A tyrosine on a loop between helices stood out in the site studied here, a mostly hydrophobic surface on a phage associated protein from Neisseriaceae. The binder was a nanobody, numbered sequentially along its chain rather than by an antibody scheme. All structures and outcomes came from computational prediction, and none was measured in an assay.

Target sequence: MIKQFEIHGGVKKQLQAYLDAQNTDLKTAMDSEPLNREVAAIVHDGLPAMVKKIYSLEKMQKFFWEKKDLMVEFVAARLAAAEKKPKGSKNTNQKKR

Starting nanobody: DVQLVESGGGSVQAGGSLRLSCAASGRISDLFLVAWFRQAPGKEREFVVAIVILAGDTSYADSVKGRFTISVDNAKDTVYLQMNSLKPEDTAVYYCAAYELIPAPGGKPEYWGLGTQVTVSS

Computed backbone of the complex, before any changes:
């Protein structure tokens, strides 16, 4: 039985799981330096290996904190848009009642 | 999907300058990092320079520091590579690559242009 876990979707799922575990939303988490650092780490871990060699975790954590208001908007937009509508799920999502 | 189109390549004498462009389809501000790579004949593709689009942070390969400058024009959705003091060893096909911060599930880890030739004669 093959696990249906999608490897490339891991950043969004890990981010949502982290926020749920912290009982918080993205905006609130990003305003707390320890939580902001962990959000940055989750996002960084999902980047291709070549990008990680170019842009270190420490640089990303620094940027995420120094520009936290900008990064809240940037990440939130990608979380909302990163769910490209899978073709097979449209009808399952049509049940609005 | 992001499409990238490089332009500005050509032939110059050593010591000359060229400006490469990497035009992104739609929205450069949706990208996290744009990088230039190059591949000379018989060699592996190598990193040249990158910019984090929103941060402006840059990273240069040692071989091009002080000679090459990367920049972004958000209004034109284009990344530029200004190449000064060109040397014959800079001869290569130059590729633009782009990376999203949070790629969609099943999406590509990276996007590449088709490349533009730069030839530097002595």
């Amino acid at each position: 039985m093959i696990k249906q876990f999608e490897i490339h979707g891991g950043v969004k799922k890990q981010l949502q799981a982290y926020l749920d575990a912290q009982n918080t939303d993205l905006k609130t988490a990003m305003d707390s330096e320890p939580l902001n650092r962990e959000v940055a780490a989750i996002v960084h871990d999902g980047l291709p290996a070549m990008v990680k060699k170019i842009y270190s975790l420490e640089k990303m954590q620094k940027f995420f904190w120094e520009k936290k208001d900008l990064m809240v908007e940037f990440v939130a937009a990608r979380l909302a848009a990163a769910e490209k509508k899978p073709k097979g799920s449209k009808n399952t999502n049509q049940k609005k009642r | 999907d992001v499409q990238l189109v490089e332009s500005g390549g050509g032939s110059v004498q050593a010591g000359g300058s060229l400006r490469l462009s990497c035009a992104a389809s739609g929205r450069i501000s949706d990208l996290f990092l744009v990088a230039w790579f190059r591949q000379a004949p018989g060699k592996e593709r190598e990193f040249v320079v990158a910019i984090v689009i929103l941060a402006g942070d840059t990273s240069y390969a040692d071989s091009v520091k002080g000679r090459f400058t990367i920049s972004v024009d958000n209004a034109k959705d284009t990344v530029y590579l200004q190449m000064n003091s060109l040397k014959p060893e800079d001869t290569a096909v130059y590729y633009c690559a782009a990376y999203e911060l949070i790629p969609a599930p099943g999406g590509k880890p990276e996007y590449w242009g088709l490349g533009t030739q730069v030839t530097v004669s002595s």

At the start, the binder's CDR1 reached the target's R78 and the region around its Y55. CDR2 lay against target I54, Y55, F63 and F74, while CDR3 touched a patch that included target V43, P48 and V51. Each candidate was made from the best design so far and compared with it.

## Candidate 1: positions 31 and 32

Swapping L to F at position 31 and F to M at position 32, both in CDR1, reduced predicted binding. The new F31 only grazed target F74. Binder F32 had rested on target L47, Y55 and M60, whereas methionine met M60, F64 and M71 in a shifted pose. Losing the ring may have unseated the loop, though neither swap was tested alone.

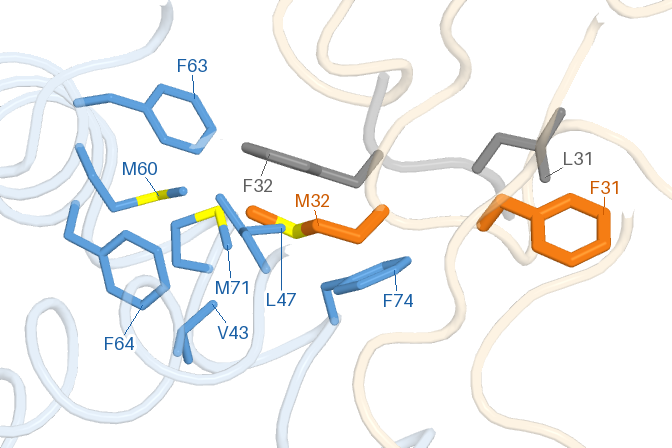
F to M at 32 and L to F at 31 near target L47, M60 and F74, with old side chains gray, new ones orange and target residues blue. In every panel, a dashed line is a polar contact in that particular model; the text follows the consensus of the predictions, so the two can differ.

## Candidate 2: positions 33 and 99

With L to Y at position 33 in CDR1 and Y to T at position 99 in CDR3, predicted binding was greatly reduced. Binder Y33 added target V51 to its contact with I54, and the smaller T99 still reached target P48 and V51. Binder D57 left target Y55, but the contacts did not clearly explain so large a drop.

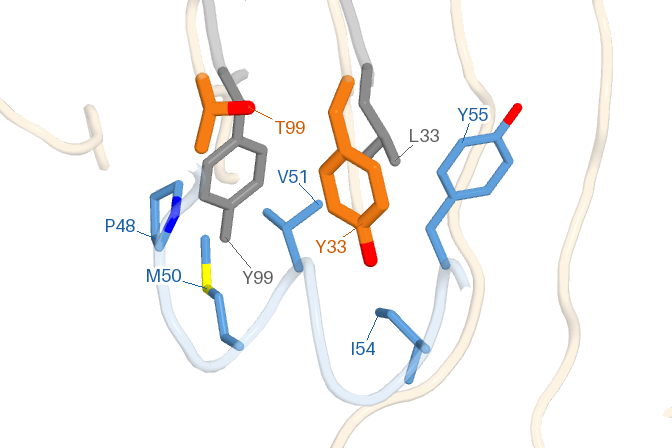
L to Y at 33 and Y to T at 99, with target P48, V51 and I54.

## Candidate 3: position 57

D to H at position 57 in CDR2 improved predicted binding. Aspartate had simply lain against target Y55, while histidine both packed against it and formed a hydrogen bond. A ring with polar nitrogens probably suited a tyrosine partner on both counts. This became the best design so far, and H57 was carried forward.

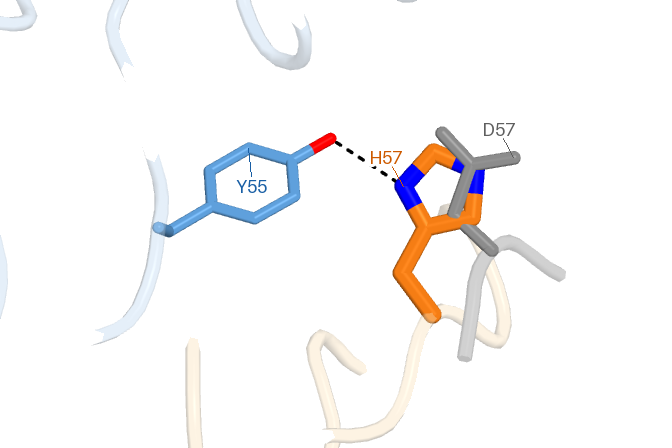
D to H at 57, with target Y55.

## Candidate 4: position 52

Predicted binding was reduced by V to T at position 52 in CDR2. Threonine touched target Y55 as valine had, but nearby binder L54 lost target F63. Replacing a methyl with a hydroxyl may have been unfavorable in these hydrophobic surroundings.

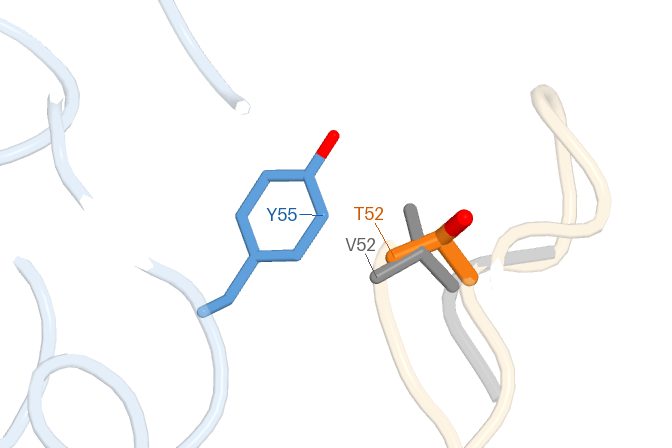
V to T at 52, with target Y55.

## Candidate 5: positions 54 and 99

This candidate paired L to W at position 54 in CDR2 with Y to F at position 99, and predicted binding was reduced. Tryptophan added target M71 to leucine's partners, F63 and F74. Binder Y99 had covered target P48, M50 and V51, but phenylalanine kept only V51. The salt bridge from binder D30 to target R78 also broke, and these losses may have outweighed the gain.

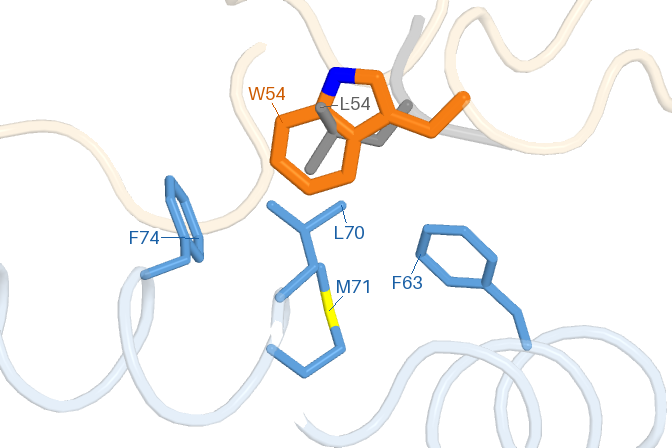
L to W at 54, with target F63, M71 and F74.

## Candidate 6: positions 99 and 101

Two CDR3 swaps, Y to T at position 99 and L to V at position 101, sharply reduced predicted binding. Threonine barely reached target V51, and valine held target F74 but lost V43. The nanobody moved, perhaps because the shorter side chains no longer filled this hydrophobic patch.

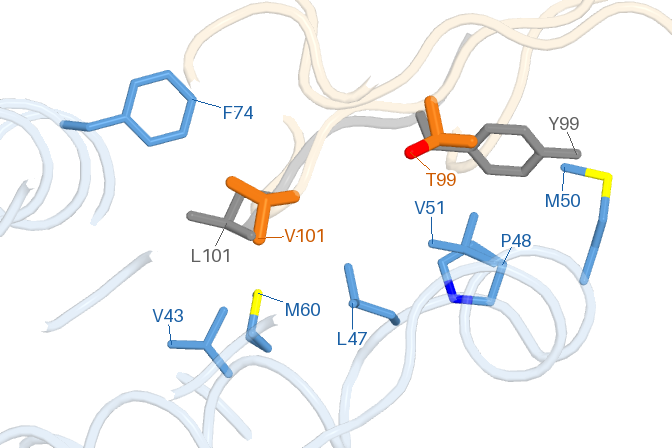
Y to T at 99 and L to V at 101, with target V43, P48, V51 and F74.

## Candidate 7: position 30

After D to Y at position 30 in CDR1, predicted binding was reduced. The backbone hydrogen bond to target R78 survived, and the ring lay against the arginine, but the salt bridge was gone. Packing apparently made a poor substitute for pairing opposite charges.

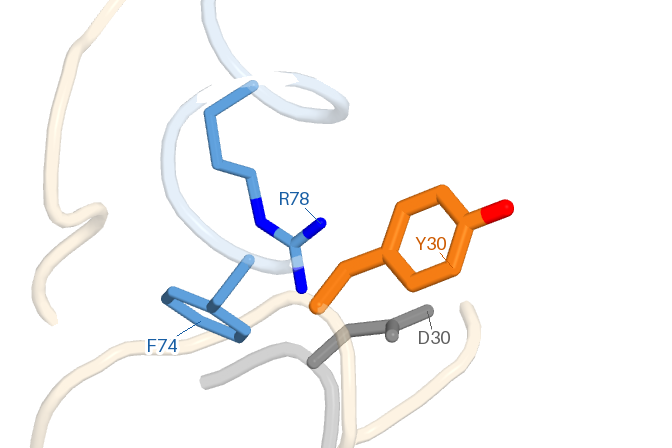
D to Y at 30, with target F74 and R78.

## Candidate 8: position 105

P to V at position 105 in CDR3 left predicted binding essentially unchanged. Proline had no steady partner in the best design so far. Valine, whose backbone has the amide hydrogen that proline lacks, made a backbone hydrogen bond with target A82. That bond brought no evident benefit, and the swap was not kept.

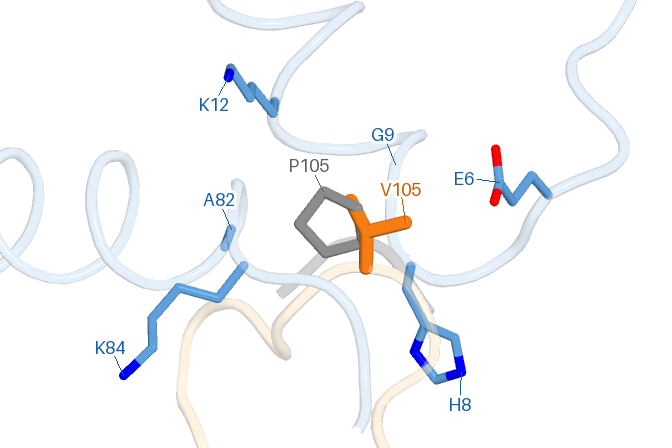
P to V at 105, with target K12, A82 and K84.

## Candidate 9: position 99

Predicted binding was strongly reduced by Y to R at position 99. Of tyrosine's partners, target P48, M50 and V51, arginine retained only P48. The pose changed, and binder D30 lost its salt bridge. A flexible, charged side chain seemed a poor match for a nonpolar patch that a flat ring had covered.

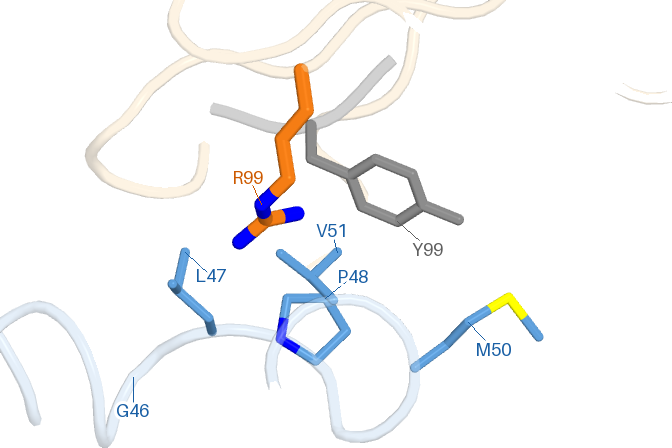
Y to R at 99, with target P48, M50 and V51.

## Candidate 10: position 33

L to W at position 33 greatly reduced predicted binding. Leucine had lightly touched target V51 and I54, and tryptophan pressed on V51. Elsewhere, binder L54 lost target F63 and binder I102 lost target V43. The bulk may have disturbed the neighboring loops, which would also fit the earlier result with tyrosine here.

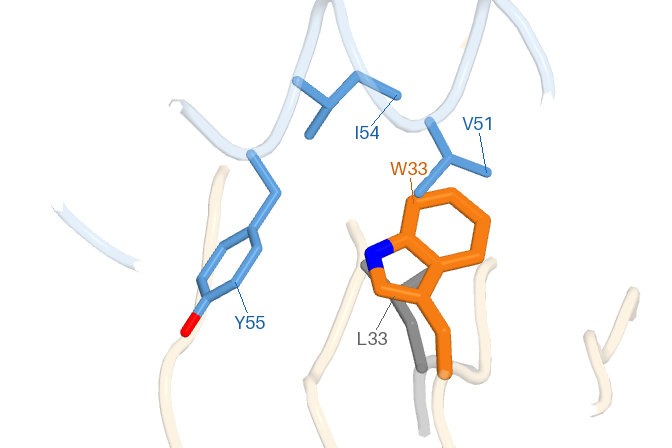
L to W at 33, with target V51, I54 and Y55.

## Candidate 11: position 107

With G to R at position 107 in CDR3, predicted binding was much reduced. Neither residue made steady contact with the target, although binder I102 lost target V43. The contacts left the size of the effect unexplained. A change in loop shape or repulsion from the lysine-rich target was possible.

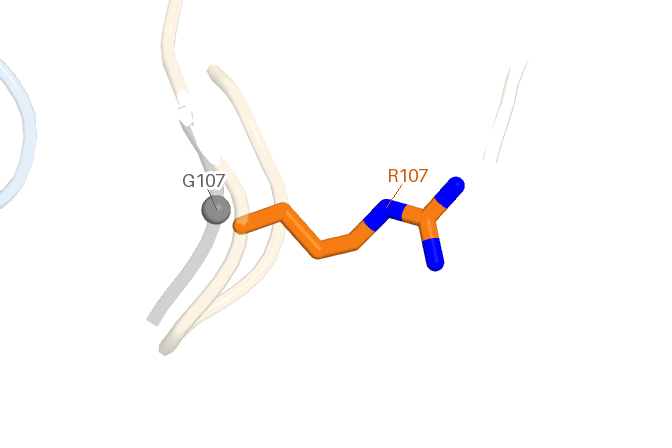
G to R at 107, with no target residue near enough to draw.

## Candidate 12: positions 106 and 107

Predicted binding stayed about the same with G to D at position 106 and G to N at position 107. Neither position engaged the target steadily before or after. The loop evidently tolerated these small polar residues, so glycine itself was not essential, but they were not carried forward.

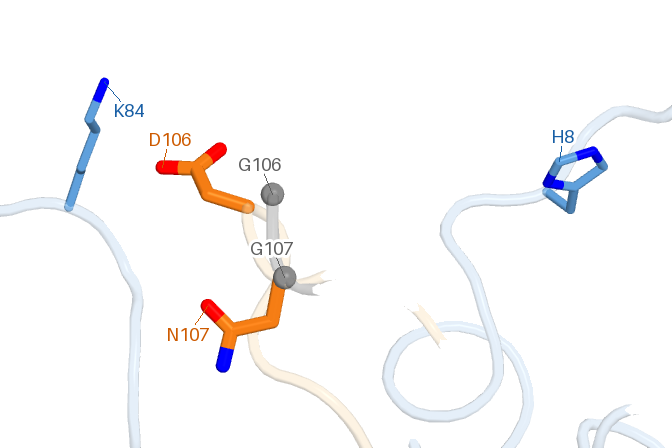
G to D at 106 and G to N at 107, with target H8 and K84.

## Candidate 13: position 106

G to W at position 106 made no real difference to predicted binding. Where glycine had no steady contact, tryptophan reached target K84, K85 and P86. These lay beyond the main site in a lysine-rich, possibly flexible tail, where extra packing may have been worth little. Glycine was retained.

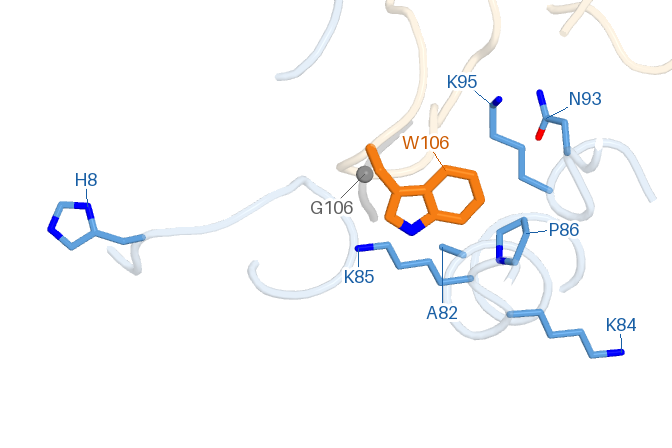
G to W at 106, with target K84, K85 and P86.

## Candidate 14: positions 99 and 106

Combining Y to L at position 99 with G to S at position 106 reduced predicted binding substantially. Leucine kept target P48 and V51 but lost M50, while serine, like glycine, found no steady partner. The pose moved and binder I102 left target V43. Since position 106 had tolerated larger residues, losing tyrosine was the likelier cause.

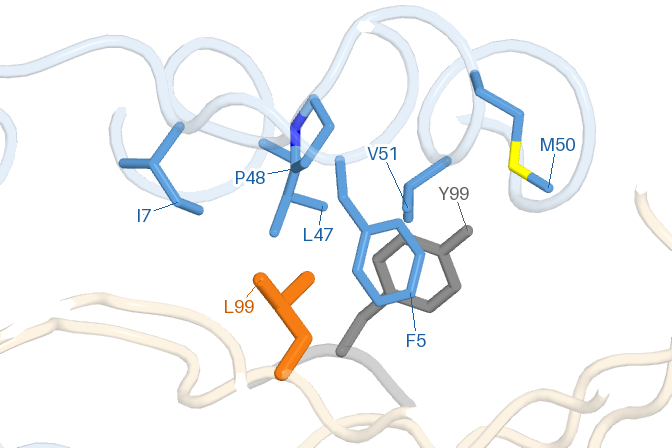
Y to L at 99, with target P48, M50 and V51.

## Candidate 15: position 32

F to N at position 32 left predicted binding far lower. Phenylalanine had packed against target L47, Y55 and M60, but the small, polar asparagine held none of them. The nanobody settled differently, and binder D30 lost both its bonds to target R78. This suggested that the hydrophobic ring anchored CDR1.

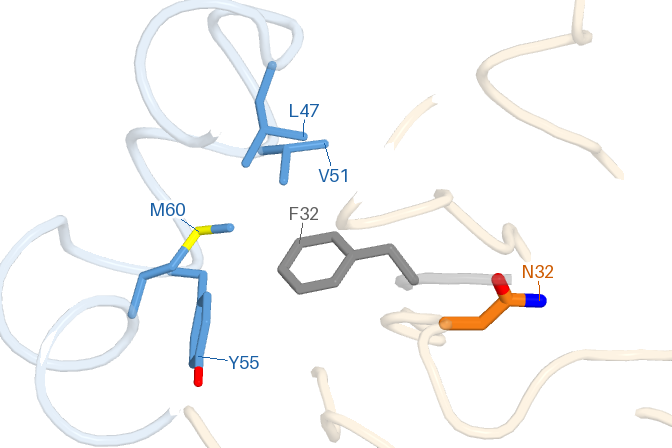
F to N at 32, with target L47, Y55 and M60.

## Candidate 16: positions 30 and 107

Predicted binding was reduced when D to N at position 30 accompanied G to T at position 107. Uncharged asparagine lost the salt bridge and backbone hydrogen bond to target R78 and only brushed F74. Position 107 stayed out of steady contact. The lost charge was a plausible cause, as with tyrosine at 30, though threonine could have contributed.

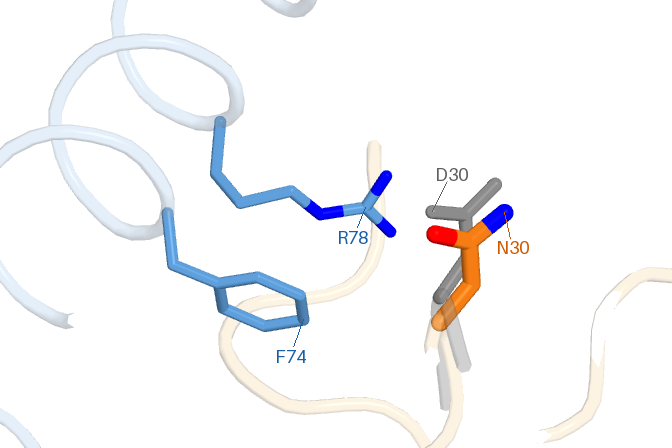
D to N at 30, with target F74 and R78.

## Candidate 17: positions 32 and 57

F to H at position 32, together with H to I at position 57, severely reduced predicted binding. Binder H32 lost all of phenylalanine's contacts, suggesting that a polar ring could not stand in for it. Binder I57 packed against target Y55 and F63 but gave up the hydrogen bond to Y55. The pose shifted, and either swap could have been responsible.

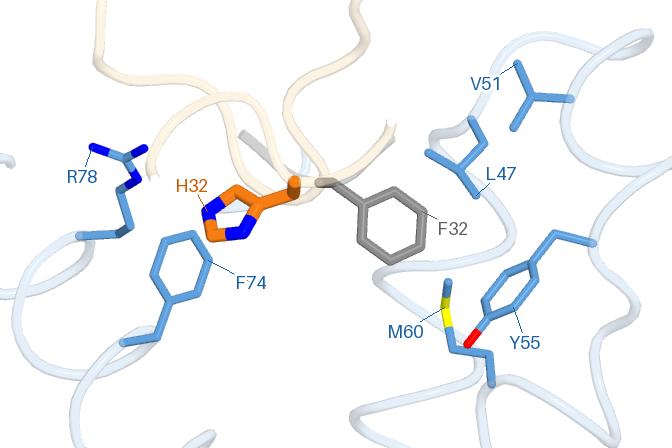
F to H at 32, with target L47, Y55 and M60.

## Candidate 18: positions 52 and 55

V to W at position 52 and A to I at position 55, both in CDR2, improved predicted binding. Valine had touched only target Y55, whereas tryptophan also reached F63, F64 and M71. Isoleucine kept alanine's contact with target F63 and added K67. The larger side chains probably filled unused hydrophobic space, though their separate contributions were unknown. Both joined H57 in the best design so far.

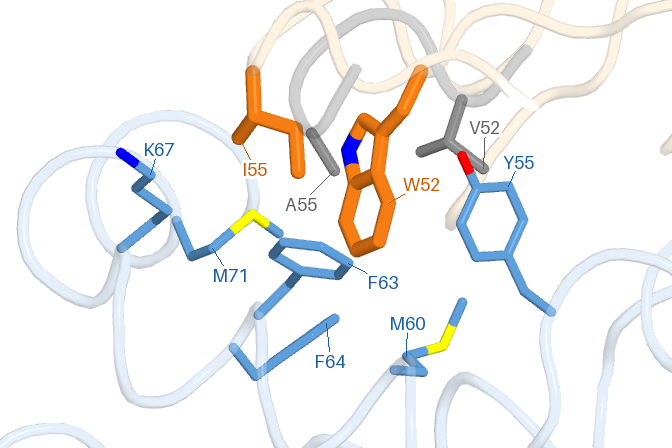
V to W at 52 and A to I at 55, with target Y55, F63, F64, K67 and M71.

## Candidate 19: position 52

Predicted binding was greatly reduced by W to Y at position 52. Tryptophan had spanned target Y55, F63, F64 and M71, but with tyrosine the complex could not be placed reliably, so its contacts were unknown. Like threonine earlier, tyrosine may have brought a hydroxyl into a spot that favored nonpolar surface.

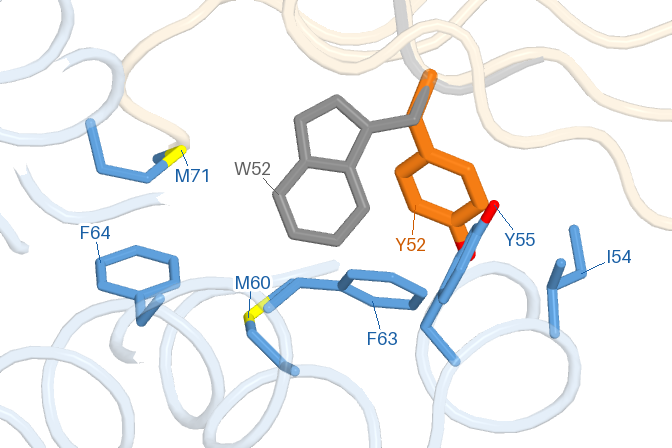
W to Y at 52, overlaid on the earlier design's pose, with target Y55, F63, F64 and M71.

## Final design and target preferences

Candidate 18 was the best design overall, differing from the start by W52, I55 and H57. Its interface was modelled with confidence, and its predicted binding was greatly improved over the starting nanobody.

Final nanobody: DVQLVESGGGSVQAGGSLRLSCAASGRISDLFLVAWFRQAPGKEREFVVAIWILIGHTSYADSVKGRFTISVDNAKDTVYLQMNSLKPEDTAVYYCAAYELIPAPGGKPEYWGLGTQVTVSS

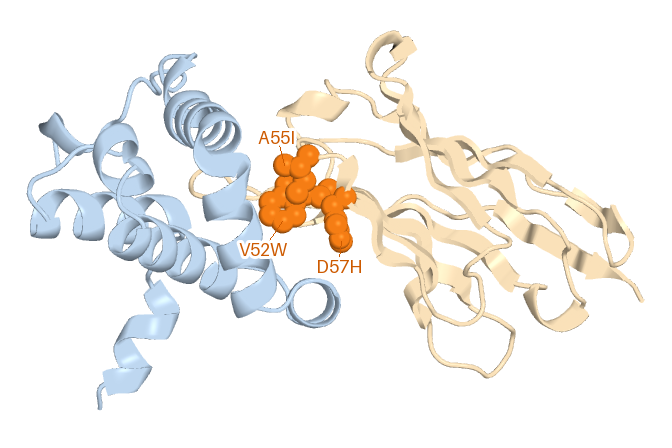
The final complex, with the target pale blue, the binder pale orange and side chains that differ from the start as orange spheres.

The predictions favored hydrophobic packing across the site, supported by well-placed polar contacts. In CDR2, they favored tryptophan at 52 paired with isoleucine at 55 around target F63, and histidine at 57 to pack against and hydrogen bond with target Y55. In CDR1, they favored phenylalanine at 32 against target L47 and M60, a modest leucine at 33, and aspartate at 30 opposite target R78. In CDR3, every candidate that replaced Y99, which covered target P48 and V51, fared worse. Binder L101 and I102 supplied aliphatic packing around target V43, though neither was varied alone.

The predictions argued against polar residues at 32, threonine or tyrosine at 52, bulky aromatics at 33, loss of the charge at 30, and arginine at 99 or 107. New contacts from binder positions 105 and 106 to the edge of the site brought no predicted gain.